# Shaping a minibinder for redox-active disulfide protein 2

The starting design was an 87-residue minibinder that laid its first and third helices against the target, bacterial redox-active disulfide protein 2. Every structure and binding effect described here was a computational prediction, not a measurement.

Target sequence: MLIEVFGPGCAKCETLLRNAKAAVEQSGGDHAVVKISDYAAMAARGILSTPALAIDGQLKFQGKVASPTEILDLIKA

Starting binder: SPPMSDEELELYLRLRKQVIDRTAEEGLRFVRRNGSRDGVDEEIERIASRLVREKLTRNGFSDDDIADGIRDATMFSIGRVDLALNQ

Here is the predicted structure of the unmutated complex.
């Protein structure tokens, strides 16, 4: 799976990135985590609020910091 | 401050969309009137700041939510203008 974390270098965005990496590690799966900071690219994806997270190109949430457990649940769904 | 409930987040995102849609439209009109992108980032920030403060204060959101909202509404509106201009 590809996990995309959207946001600039804000504290909430860095927390989500850390939580996504923890969820991937906890999953035991072969997943990649990437960070996207370009606002034009995020706007093209229909994102309105950072941080945001997508899995395999599908936006899962925006405007909140999900826990590692919440992200793990999204990976397993 | 506590995290938003799902209902609070839904309202927050709805208000954010209204601000971005209007601010990006105003930004494009600014560029078309002036024949140049010069100054549009500052104009967008001014419009977005005003609208975010008004809409979020009226709906009881925190100062932290307003600050985050101004940053994102400004930057997403600039992004939308740049996409429309093929920059």
């Amino acid at each position: 799976m590809l996990i995309e974390v959207f946001g600039p270098g804000c504290a909430k965005c860095e927390t989500l990135l850390r939580n996504a990496k923890a969820a991937v590690e906890q999953s035991g799966g072969d997943h990649a985590v990437v960070k996207i900071s370009d606002y034009a690219a995020m706007a093209a994806r229909g994102i309105l609020s950072t941080p945001a997270l997508a899995i395999d190109g599908q936006l899962k949430f925006q405007g909140k910091v999900a826990s590692p457990t919440e992200i793990l649940d999204l990976i397993k769904a | 401050s506590p995290p938003m409930s799902d209902e609070e987040l839904e309202l927050y995102l709805r208000l954010r969309k209204q601000v971005i849609d209007r601010t990006a439209e105003e930004g494009l009109r600014f560029v078309r009137r002036n024949g140049s992108r010069d100054g549009v980032d500052e104009e967008i920030e001014r419009i977005a700041s005003r609208l975010v403060r008004e809409k979020l204060t009226r709906n009881g959101f925190s100062d932290d939510d307003i600050a985050d909202g101004i940053r994102d509404a400004t930057m997403f509106s600039i992004g939308r203008v740049d996409l429309a201009l093929n920059q």

Binder helix 1 ran past the target's loop residues Leu48, Ser49, Gly63 and Lys64 and its strand residue Gln62. Helix 3 covered the target's helical stretch from Tyr39 to Ala44 and the loop from Ile47 to Thr50, and also reached Lys12. Each step below mutated the best design so far, called the parent.

## The two contact helices

The first step was K17R+M75F. Binder Lys17 had packed against target Leu48, and Met75 against Tyr39. Under this pair, predicted binding was much worse, and the starting design remained the parent. Arg17 still met Leu48 and Phe75 reached both Tyr39 and Met42, but binder Leu9 and Ile20 lost their packing. The bulkier residues may have eased helix 1 away from the target, though neither could be blamed individually.

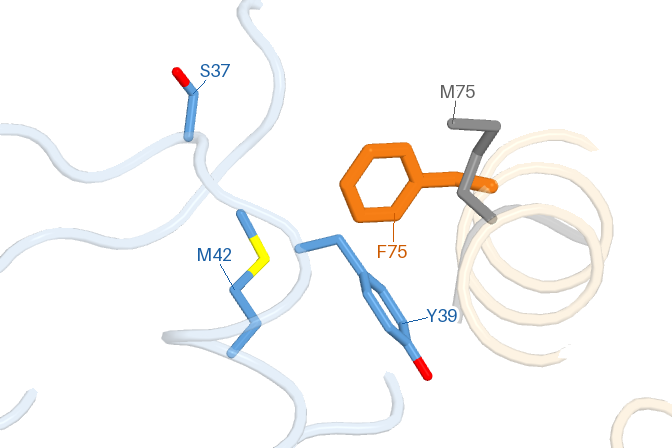
M75F beside target Ser37, Tyr39 and Met42, with the old side chain in gray, the new one in orange and the target's residues in blue. Only one of the repeated predictions is pictured each time, with dashes for its possible hydrogen bonds; the text counts only contacts that most of the models share.

L9I+L13E altered neighboring turns of helix 1, where Leu9 had rested on target Gly63 and Lys64, and Leu13 on Gln62. What it produced was far weaker predicted binding. The variant could not be placed reliably on the target. A charge in place of a packing leucine was a plausible cause, but isoleucine's different branching may also have mattered.

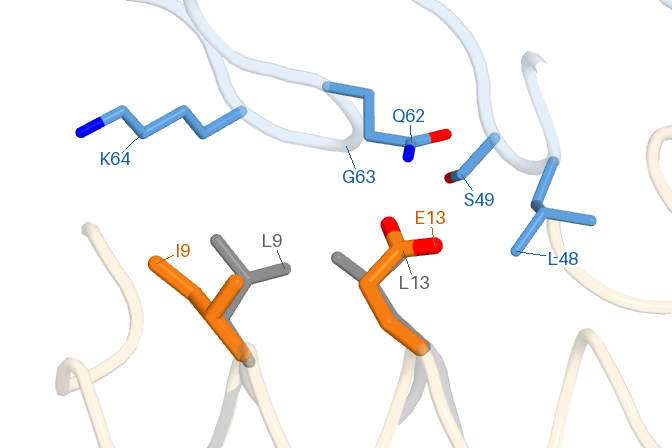
L9I+L13E overlaid on the parent's pose, near target Gln62, Gly63 and Lys64.

Next came D72V in helix 3. Asp72 had hydrogen-bonded to target Tyr39 and to both the side chain and backbone of Thr50. This step was a large regression from the parent in predicted binding, and no dependable pose emerged. Valine's side chain cannot accept hydrogen bonds, so the mutation probably removed a polar anchor that positioned the helix.

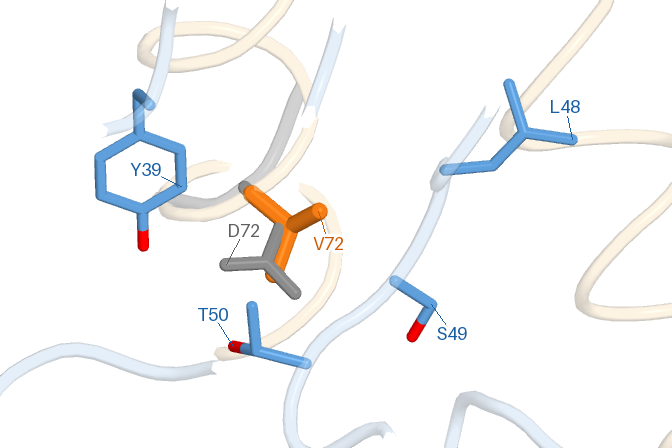
D72V overlaid on the parent's pose, near target Tyr39, Ser49 and Thr50.

F76V shrank a ring that had spread across target Tyr39, Met42, Ala43 and the loop from Ile47 to Thr50. Applied to this binder, it was predicted to be roughly neutral and was not kept. Val76 packed only on Tyr39 and Ala43. The ring's many contacts apparently added little beyond what a small hydrophobic side chain supplied.

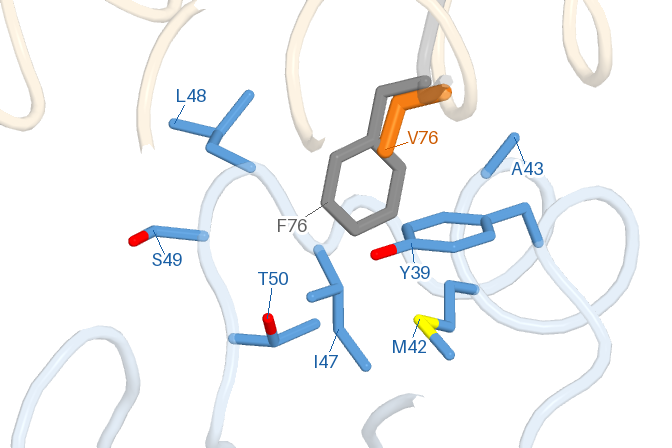
F76V among target Tyr39, Met42, Ala43 and the loop from Ile47 to Thr50.

## The Leu48 loop and the Lys12 edge

R16M replaced a binder arginine that had packed on target Leu48 and hydrogen-bonded to its backbone and to Ser49. Once it was in the sequence, predicted affinity was higher, and this variant became the parent. Met16 merely grazed Leu48, so new contacts did not explain the gain. Perhaps the arginine's hydrogen bonds had not repaid the cost of drawing a charged group out of water beside a leucine.

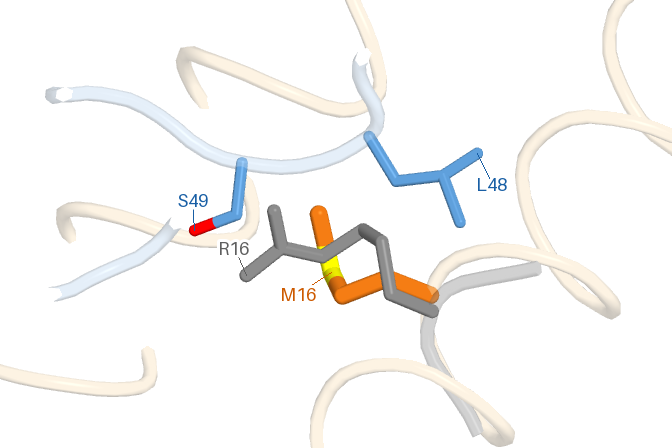
R16M next to target Leu48 and Ser49.

D68V+R71V removed two charges from helix 3. Asp68 had formed a salt bridge with target Lys12, while Arg71 in this parent packed on Pro8 and hydrogen-bonded to Thr50. Under these mutations, modelled binding was worse. Neither valine kept a steady hold on the target. Losing the polar links was a likely reason, although this step could not separate their contributions.

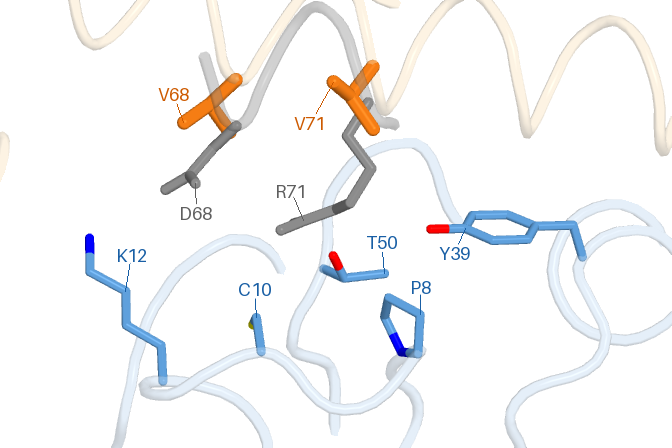
D68V+R71V facing target Pro8, Lys12, Tyr39 and Thr50.

I20N put a polar amide where binder Ile20 had packed against target Leu48. The result was weaker predicted binding. Asn20 only brushed the leucine, which suggested that this spot needed a nonpolar partner to cover it.

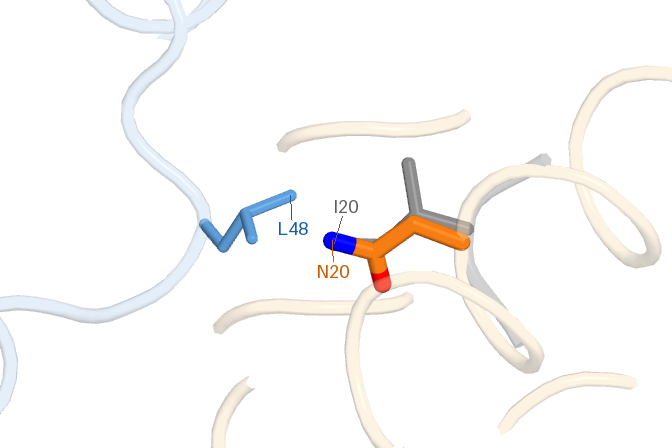
I20N beside target Leu48.

D65N neutralized a helix 3 aspartate that had no stable contact with the target. The computed outcome was essentially no change from the parent, which was retained. Asn65 made no lasting contact either, as suited a conservative swap outside the contact surface.

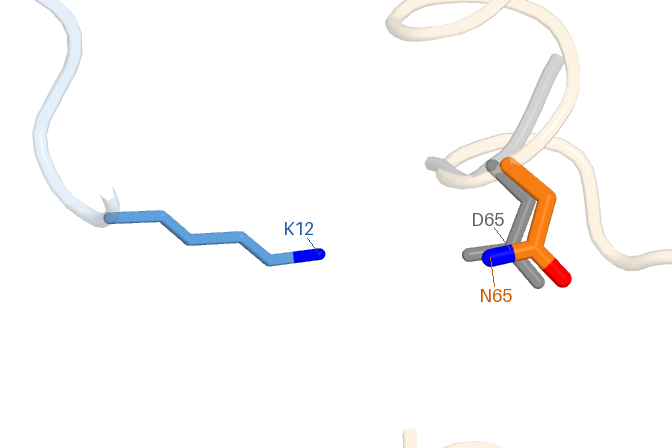
D65N shown with target Lys12.

I20F exchanged the isoleucine lying on target Leu48 for an aromatic ring. It was predicted to be strongly detrimental to binding. Phe20 still packed on Leu48, so the contacts alone did not account for the loss. Taken with I20N, it suggested that the position required a particular size and shape as well as hydrophobicity.

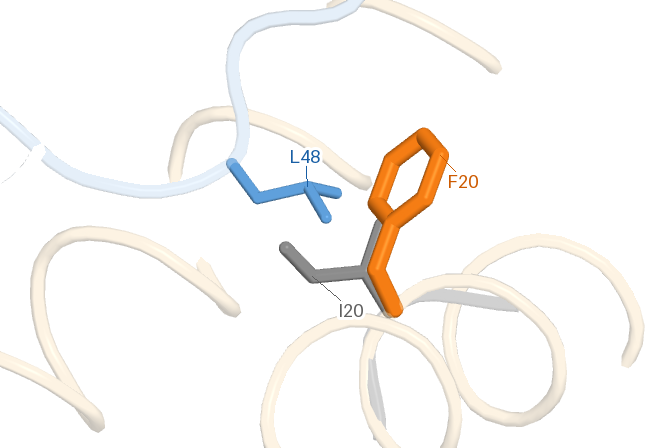
I20F against target Leu48.

## Around Tyr39 and Thr50

Y12F+D65R changed binder Tyr12, which had lightly touched target Ser49, and Asp65, which had no steady partner. With both in the sequence, expected affinity was far lower. The binder adopted a different pose, with Phe12 on target Tyr39 and Arg65 still unengaged. Either the missing hydroxyl or the reversed charge could have upset the original arrangement; the tolerance of D65N did not clear arginine at that position.

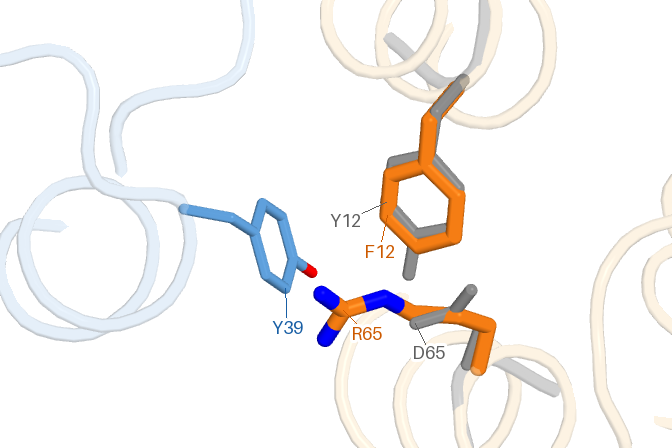
Y12F+D65R near target Tyr39, with the parent laid onto the variant's pose.

F76W enlarged the binder ring that sat between target Tyr39, Met42, Ala43 and the Leu48 loop. Under this mutation, predicted binding was much worse, and the complex had no trustworthy pose. Since valine had been tolerated here, the likeliest reading was that tryptophan exceeded the available room.

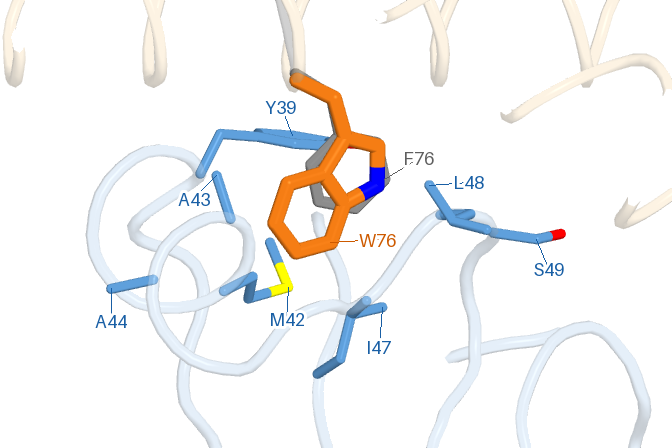
F76W overlaid on the parent's pose, among target Tyr39, Met42, Ala43 and Leu48.

M75V shortened the methionine that had packed on target Tyr39. What it produced was weaker modelled binding. Val75 still touched Tyr39, and binder Ile78 joined it, but Asp72 lost its hydrogen bond to that tyrosine and Phe76 lost its packing on Tyr39 and Ala43. A short, branched side chain seemed to change how helix 3 settled, at its neighbors' expense.

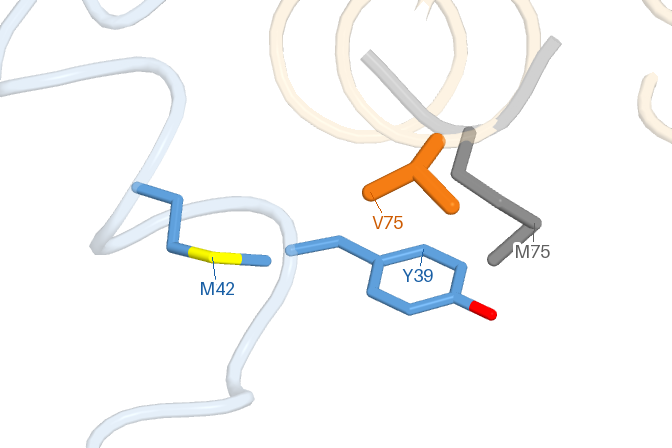
M75V beside target Tyr39 and Met42.

R71L replaced only the arginine that met target Pro8 and hydrogen-bonded to Thr50. This step brought no appreciable change in predicted binding, so the parent stood. Leu71 had no persistent target contact, implying that the arginine's interactions were dispensable. That cast suspicion on the lost Asp68 salt bridge in D68V+R71V, although valine at 71, a poorer helix former than leucine, could also have contributed.

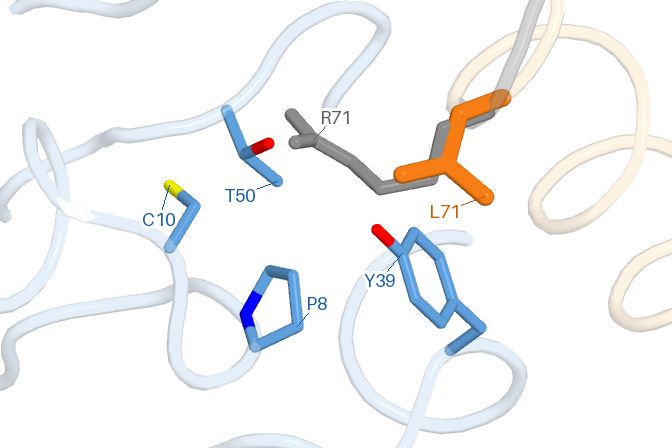
R71L facing target Pro8, Cys10, Tyr39 and Thr50.

## The Ala40 to Ala44 patch and the Gln62 strand

R71K+L83N paired another replacement of that arginine with a change to binder Leu83, which in this parent lay on target Ala40 and Ala44. The pair was predicted to be about neutral and was not carried forward. Lys71 only skimmed Pro8, Cys10 and Tyr39, while Asn83 packed on Ala40 and hydrogen-bonded to its backbone. Both positions appeared permissive, though opposing effects could have cancelled.

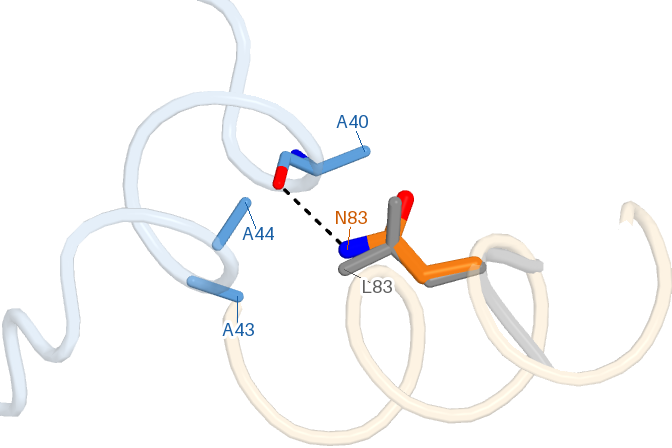
L83N near target Ala40, Ala43 and Ala44.

L13S trimmed the helix 1 leucine that had packed on target Gln62. Once serine was there, predicted affinity was much lower. Ser13 made only glancing contact with Ser49 and Gln62; binder Tyr12 now packed on Ser49, and distant Leu83 let go of Ala40. The leucine's nonpolar bulk probably helped seat the whole binder, a reading consistent with the earlier L9I+L13E result.

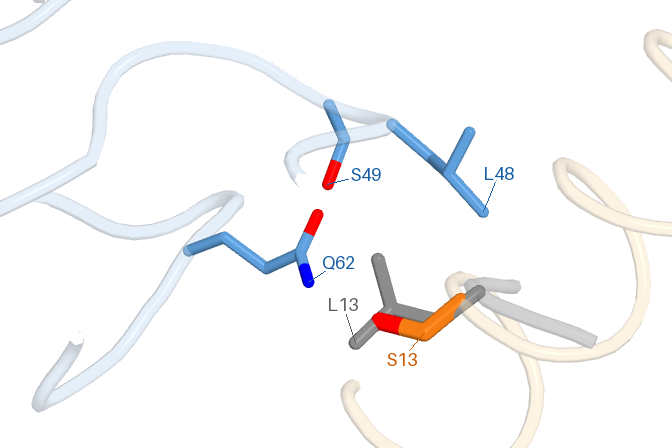
L13S near target Leu48, Ser49 and Gln62.

F76L+G79A altered adjacent turns of helix 3. Phe76 had spanned target Tyr39, Met42, Ala43 and the Leu48 loop, whereas Gly79 had scarcely reached Ala40. Under this pair, predicted binding was better, and the variant, still carrying R16M, became the parent. Leu76 packed on Tyr39, Met42, Ala43 and Leu48, and Ala79 on Tyr39, while binder Leu83 left Ala40. Leucine may have fitted more comfortably, and alanine generally stabilizes a helix relative to glycine, but neither mutation was tested alone.

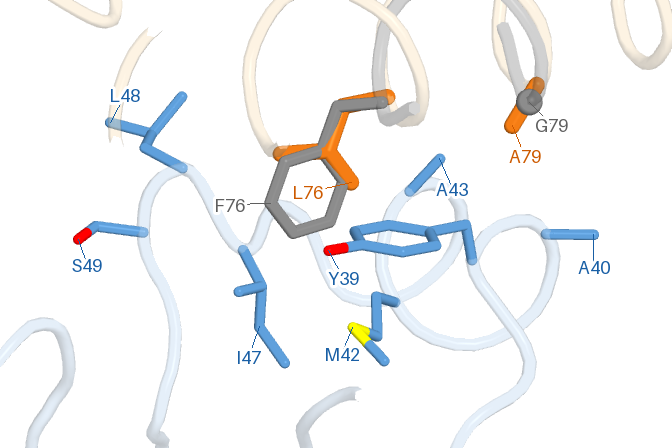
F76L+G79A among target Tyr39, Ala40, Met42, Ala43 and Leu48.

L83M gave a longer, more flexible side chain to the binder position that now rested on target Ala43. It left predicted binding essentially unaltered, and leucine stayed. Met83 packed on Ala44 instead, apparently trading one small hydrophobic contact for an equivalent one.

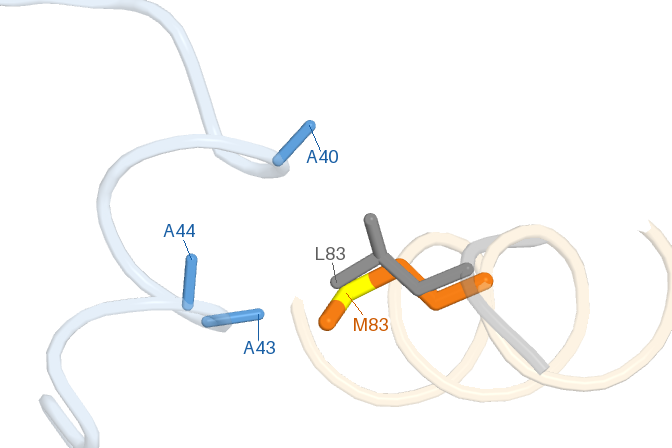
L83M beside target Ala40, Ala43 and Ala44.

A79W+L83V enlarged the alanine lying on target Tyr39 and shortened the leucine lying on Ala43. This step was a large regression from the parent in modelled binding. Trp79 packed on Ala40 and Ala43, Val83 had no steady contact, and binder Leu76 lost Met42. The tryptophan may have propped the helix away from the target, although the valine's share was not isolated.

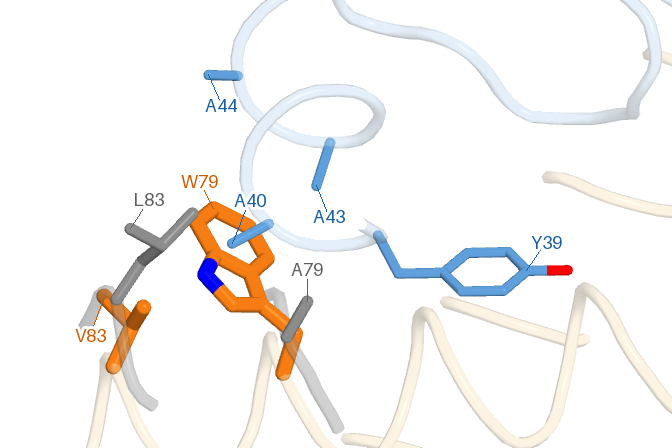
A79W+L83V facing target Tyr39, Ala40, Ala43 and Ala44.

## What the target asked of a binder

The best design carried R16M+F76L+G79A. Its predicted binding was far better than that of the starting design, and its interface was modelled with confidence.

Final binder: SPPMSDEELELYLRLMKQVIDRTAEEGLRFVRRNGSRDGVDEEIERIASRLVREKLTRNGFSDDDIADGIRDATMLSIARVDLALNQ

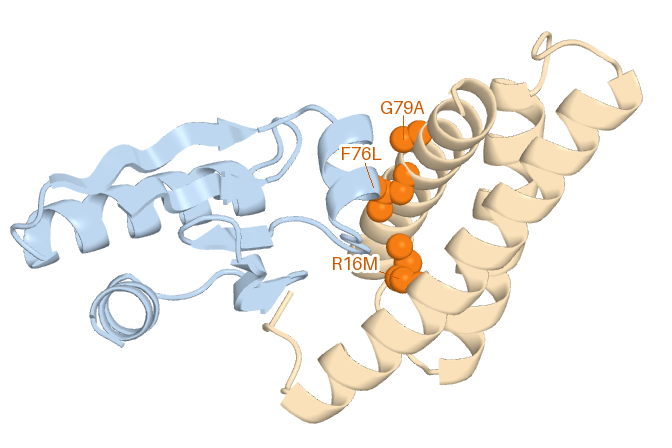
The whole final complex, with the target in pale blue, the binder in pale orange and the side chains that differ from the start as orange spheres.

Along helix 1, the predictions favored aliphatic side chains: Leu13 on target Gln62, Ile20 on Leu48, and methionine over arginine at position 16. Leu9 and Lys17 also kept their packing, but were never mutated alone.

Along helix 3, they favored Asp72 as the hydrogen-bonding partner of target Tyr39 and Thr50 and, less certainly, Asp68 opposite Lys12. Around these polar anchors they preferred moderate hydrophobic packing on the Tyr39 helix, from Met75 and the combination of Leu76 with Ala79. Binder positions 71 and 83 accepted several substitutions, and position 65 accepted asparagine.

The predictions argued against polar residues at binder positions 13 and 20, and against valine at 72 or 75. They also disfavored added aromatic bulk: phenylalanine at 20, tryptophan at 76 and, with the doubt that attends paired mutations, large rings at 75 and 79. On this target, a side chain's fit appeared to matter more than how many residues it touched.